The target is the toxin RelE from Alphaproteobacteria, possibly a single domain of it.

Target sequence: MQIVSKKTLVAFWTRHPQAKGPLTAWYLAVDKVEWKTSADIKNQFGANVDFVSDNRAIFDIAGNKYRVIVHVSYTYKRVLIKFVGTHAEYAR

Starting minibinder, 85 residues: MTKIEKFLEKQAEAIEKKFKGEKLSKSAKSVIKFVKEQAKEKGYESIEDQYETAKLAFTALYVKGVISKEEMEENIKKLEELKNR

The two are predicted to dock like this:
Amino acid sequence: MQIVSKKTLVAFWTRHPQAKGPLTAWYLAVDKVEWKTSADIKNQFGANVDFVSDNRAIFDIAGNKYRVIVHVSYTYKRVLIKFVGTHAEYAR
Amino acid sequence: MTKIEKFLEKQAEAIEKKFKGEKLSKSAKSVIKFVKEQAKEKGYESIEDQYETAKLAFTALYVKGVISKEEMEENIKKLEELKNR
Repeated sequence: MQIVSKKTLVAFWTRHPQAKGPLTAWYLAVDKVEWKTSADIKNQFGANVDFVSDNRAIFDIAGNKYRVIVHVSYTYKRVLIKFVGTHAEYAR
Repeated sequence: MTKIEKFLEKQAEAIEKKFKGEKLSKSAKSVIKFVKEQAKEKGYESIEDQYETAKLAFTALYVKGVISKEEMEENIKKLEELKNR
């Protein structure tokens, strides 16, 4: 999968330095992995991913401290980052 | 050095020894480098943060073909044990 908007992660962890490690690990786990369906994502991330739809997923990072929301294109093998924030920021 | 940091250091060294002289992809090398960096990281807020980051790092090693799925699962189980001690 190609991650679009890596800048969004960089901007967030610049403001939240403690997030750099976990979000970098997430990026490395997603970059160039092949997802054919949402089942592949669920198999890889288990309880740390929830789906709004087959093409929109919410990731819990660092024990529920951070959330990453993505749009997934299985056809184009792309992951677009829609949101990066703390759990509290998402819940507003 | 925490128990998790010692474990990560040991795994990174074993991986580098296993692949000495072999071609690894740029993405696989980046994950190995990341694991080494986490073994030296002093800025974790809690043992649980360290555990979660290391778990994702082993997942990344698996998806990059550095370790098998069984090795990933075994290493995550060991991380959970070390977190709870």

The site centres on a target helix bearing Gly21, Ala25, Leu28 and Ala29, and extends to Asp31, Val33, Phe45 and Lys65. All structures and binding effects here come from computation rather than experiment. Each design is compared with the reference, the best design so far.

## V63D

Hypothetically, would V63D make this binder worse or better at binding the target?

Result: Far worse, by prediction. Val63, on the binder's third helix, rests against target Val33, and the variant has no reliable placement. A charged aspartate probably suits that nonpolar neighbour poorly.

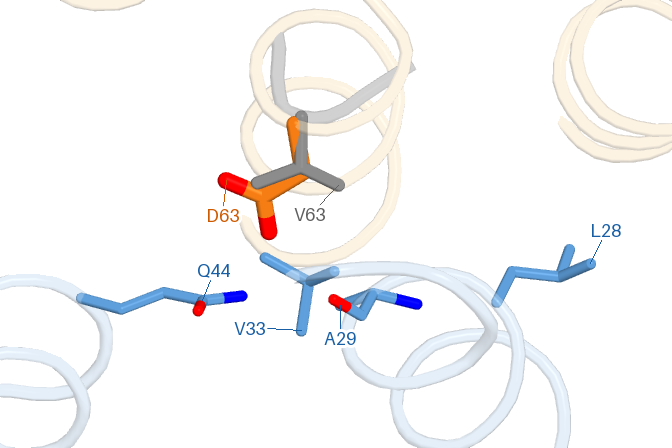
V63D overlaid on the reference pose, with the old side chain gray, the new one orange, and target Leu28, Ala29, Val33 and Gln44 blue. In every panel, a dashed line is a polar contact in that particular model; some don't hold up in repeat predictions, and the text doesn't count them.

## V31K

Is V31K expected to keep, gain or lose binding?

Result: Likely to lose a great deal. Val31, on the binder's second helix, touches target Leu28. No convincing complex forms with lysine, whose length and charge may be hard to accommodate there.

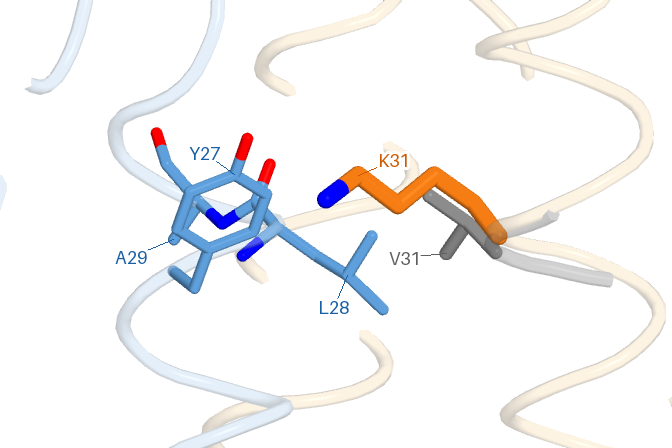
V31K overlaid on the reference pose near target Tyr27, Leu28 and Ala29.

## T53D

Briefly: T53D and predicted binding?

Result: Impairs it. The binder's third-helix Thr53 lies against target Gly21, and the variant's position is uncertain. Glycine allows a close approach, which may leave aspartate's charge short of water.

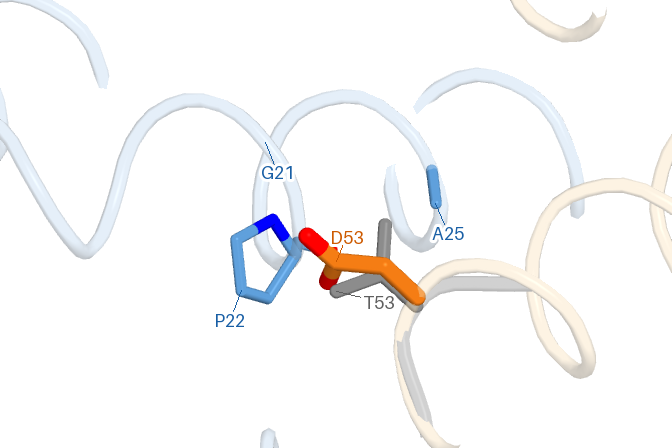
T53D overlaid on the reference pose near target Gly21, Pro22 and Ala25.

## K64T

Would K64T make modelled binding worse or better?

Result: Much worse. Lys64, on the binder's third helix, hydrogen-bonds to the backbone of target Asp31. Threonine is probably too short to do so, and no dependable binding arrangement emerges.

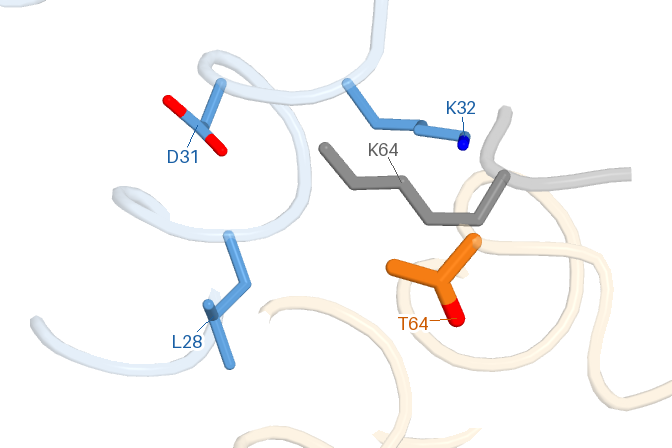
K64T with target Leu28, Asp31 and Lys32.

## F34W/A60K

Should we expect F34W/A60K to keep, gain or lose binding?

Result: Likely to lose heavily. The binder's second-helix Phe34 covers target Gly21, Thr24, Ala25 and Leu28, while its third-helix Ala60 meets target Leu28 and Ala29. The variant cannot be placed reliably. Either larger side chain could crowd the target helix.

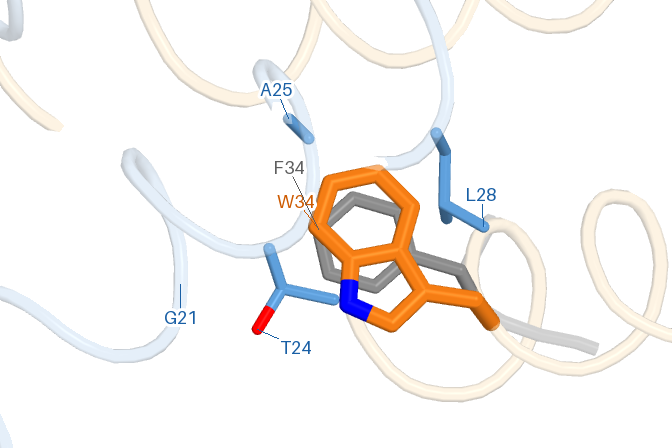
F34W overlaid on the reference pose near target Gly21, Thr24, Ala25 and Leu28.

## F34S

In short, what does F34S do to predicted binding?

Result: Impairs it severely. Small, polar serine presumably cannot replace the broad surface that the binder's Phe34 ring lays along the target helix. How the variant would sit is unresolved.

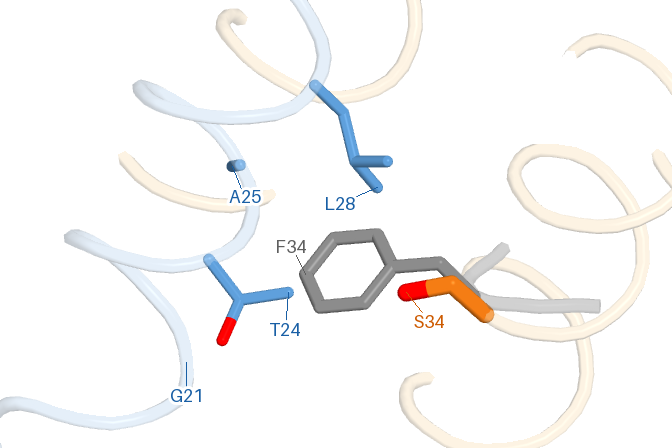
F34S overlaid on the reference pose near target Gly21, Thr24, Ala25 and Leu28.

## K55L/A60I

Hypothetically, would K55L/A60I bind worse or better?

Result: Worse, as computed, with no trustworthy placement. The binder's third-helix Lys55 only grazes target Asn48, whereas Ala60 nestles against target Leu28 and Ala29. Branched isoleucine may be too bulky, though the two substitutions' effects cannot be separated.

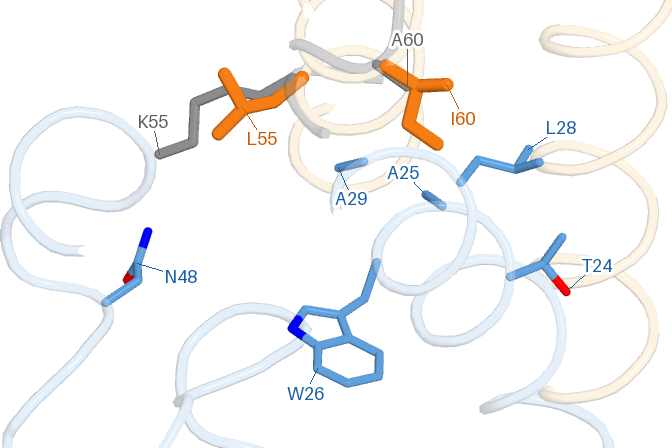
K55L/A60I overlaid on the reference pose, with target residues including Leu28, Ala29 and Asn48.

## D49E

Is the D49E variant expected to keep, gain or lose binding?

Result: Likely to gain. Asp49, on the binder's third helix, contacts target Lys65 and forms a salt bridge with it. Glutamate keeps both interactions and also reaches target Ala62, plausibly because it is one carbon longer. Elsewhere, binder Tyr44 now meets target Pro22, binder Glu52 hydrogen-bonds to target Asn48, and binder Leu56 touches target Trp26. This design replaces the start as the reference.

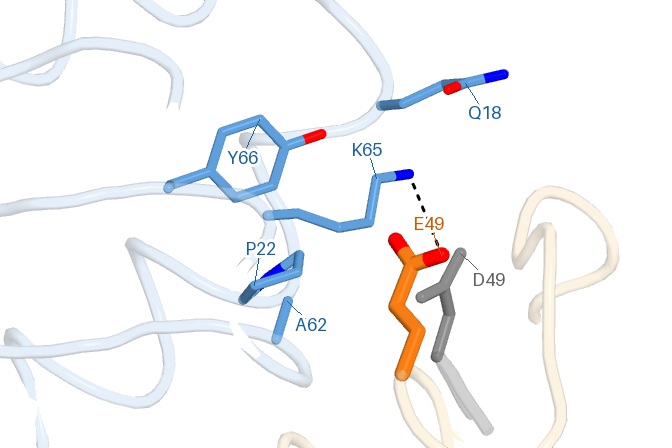
D49E with target residues including Pro22, Ala62 and Lys65.

## V31T/R85Q

Briefly: V31T/R85Q and computed binding?

Result: Improves it greatly. Binder Val31 sits against target Leu28, which the similarly shaped but polar threonine only brushes. Position 85, at the binder's tail, has no lasting target contact before or after. The contacts do not explain the gain, and neither substitution can be credited alone. Both join D49E in the reference.

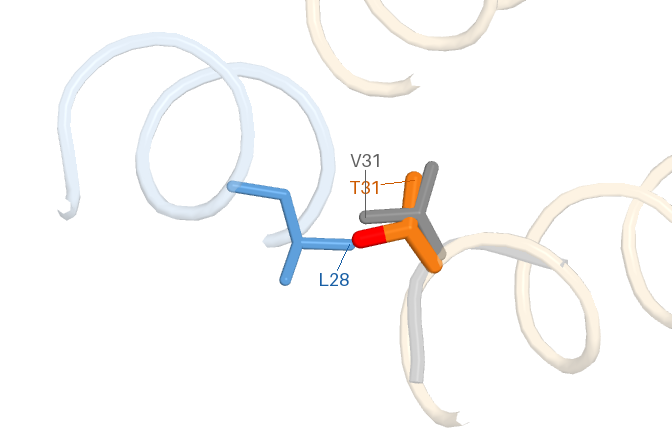
V31T beside target Leu28.

## G43S/L56V

Would G43S/L56V make predicted binding worse or better?

Result: Far worse, with no clear bound arrangement. Gly43, in a binder loop, skims target Gln18, while the binder's third-helix Leu56 fits against target Ala25, Trp26 and Phe45. Shorter valine may underfill that hydrophobic patch, or serine may restrict the loop.

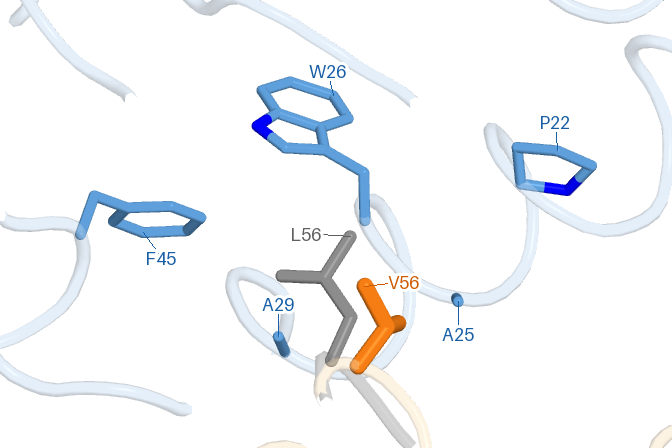
L56V overlaid on the reference pose, with target residues including Ala25, Trp26 and Phe45.

## F34N/E49D

Should we expect F34N/E49D to keep, gain or lose binding?

Result: Likely to lose a lot. The binder gives up its aromatic cover for the target helix and shortens the side chain reaching target Ala62 and Lys65. The variant's placement is doubtful, and both substitutions may contribute.

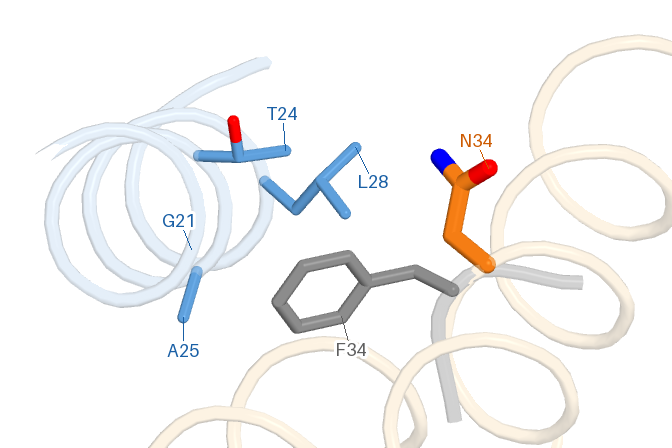
F34N overlaid on the reference pose near target Gly21, Thr24, Ala25 and Leu28.

## S30A

In brief, how does S30A affect modelled binding?

Result: Little or no effect. Neither serine nor alanine at this second-helix binder position consistently touches the target, which may explain the tolerance. The reference keeps serine.

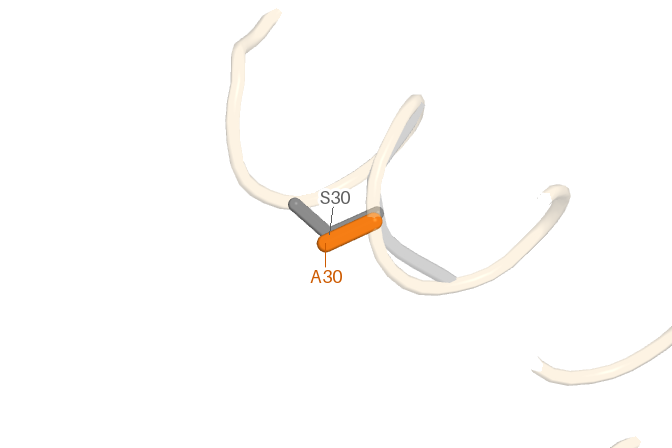
S30A, with no target residue close enough to draw.

## A60W

Hypothetically, would A60W make binding worse or better?

Result: Much worse, by prediction. Tryptophan probably cannot fit where binder Ala60 meets target Leu28 and Ala29, and no credible complex emerges. This single substitution supports the crowding suspected with lysine and isoleucine.

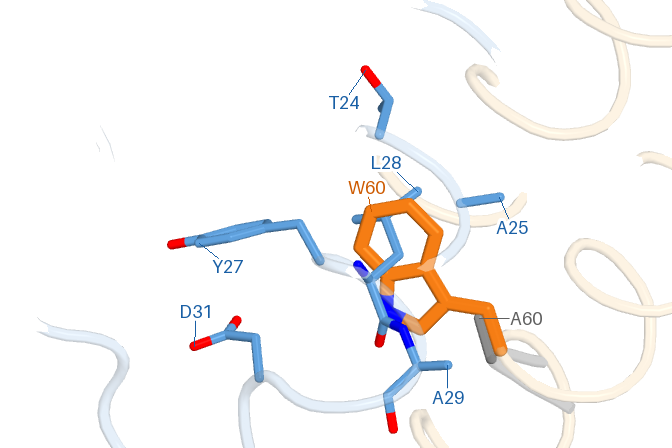
A60W overlaid on the reference pose, with target residues including Ala25, Leu28 and Ala29.

## E49D

Is E49D alone expected to keep, gain or lose binding?

Result: Likely to lose a great deal. Aspartate retains the salt bridge to target Lys65 but no longer reaches target Ala62. Binder Tyr44 and Leu56 also lose their respective contacts with target Pro22 and Trp26. Since the charge is unchanged, length appears to be what matters. The reference keeps glutamate.

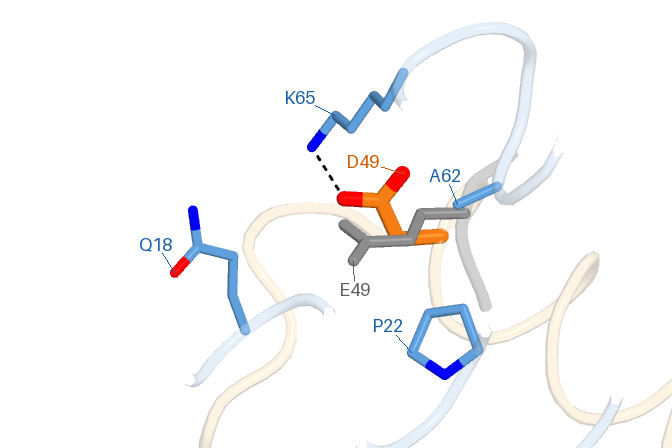
E49D with target Gln18, Pro22, Ala62 and Lys65.

## E45D

Briefly: E45D and predicted binding?

Result: Essentially no effect. Both acids at this binder loop position form a salt bridge with target Lys65, perhaps because a loop can adjust to the shorter side chain. The reference keeps Glu45.

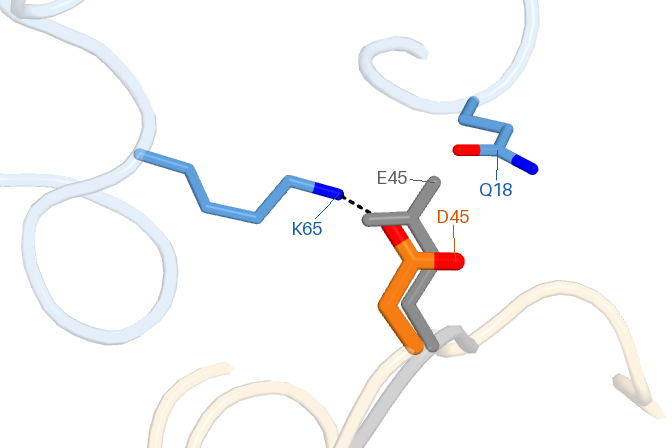
E45D with target Gln18 and Lys65.

## E5Q

Would E5Q make computed binding worse or better?

Result: Better. The substitution removes a negative charge from the binder's first helix, but neither residue maintains a target contact, so the contacts offer no explanation. E5Q is carried forward.

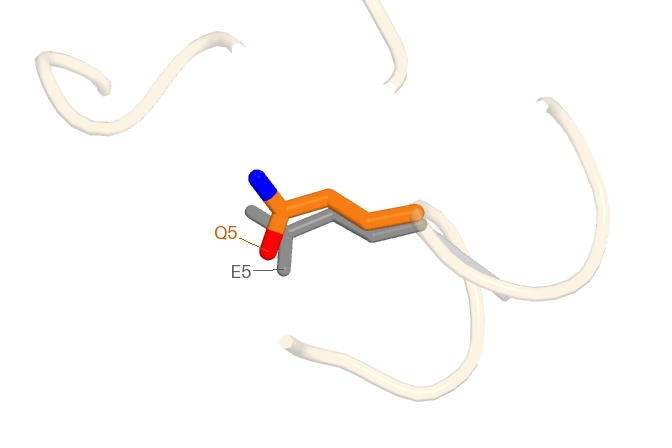
E5Q, with no target residue close enough to draw.

## Which design ranks highest?

The best is E5Q/V31T/D49E/R85Q, predicted to bind far better than the start and with a confidently modelled interface.

Final sequence: MTKIQKFLEKQAEAIEKKFKGEKLSKSAKSTIKFVKEQAKEKGYESIEEQYETAKLAFTALYVKGVISKEEMEENIKKLEELKNQ

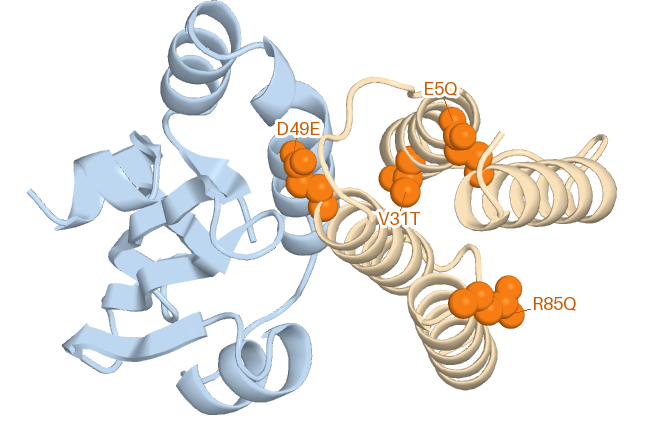
The final complex, with the target pale blue, the binder pale orange and the E5Q/V31T/D49E/R85Q side chains as orange spheres.

## What does this target want from a binder?

The predictions favor a closely fitted nonpolar centre: the binder's aromatic Phe34 across the target helix, Leu56 against target Ala25, Trp26 and Phe45, small Ala60 against target Leu28 and Ala29, and Val63 against target Val33. Binder Tyr44 and Thr53 both meet target Pro22 in the final model.

Around that centre, they favor polar side chains with enough reach. Binder position 49 prefers glutamate for target Lys65 and Ala62, while position 45 accepts either acid. Binder Glu52 hydrogen-bonds to target Asn48, and binder Lys64 forms a salt bridge with target Asp31 and hydrogen-bonds to the target backbone at Leu28 and Asp31. Gln5 and the Thr31/Gln85 pair are also favored in the binder, for unclear reasons.

In the binder, the predictions argue against bulk at 60, a small polar residue at 34, lysine at 31, aspartate at 53 or 63, and shorter side chains at 49 or 64.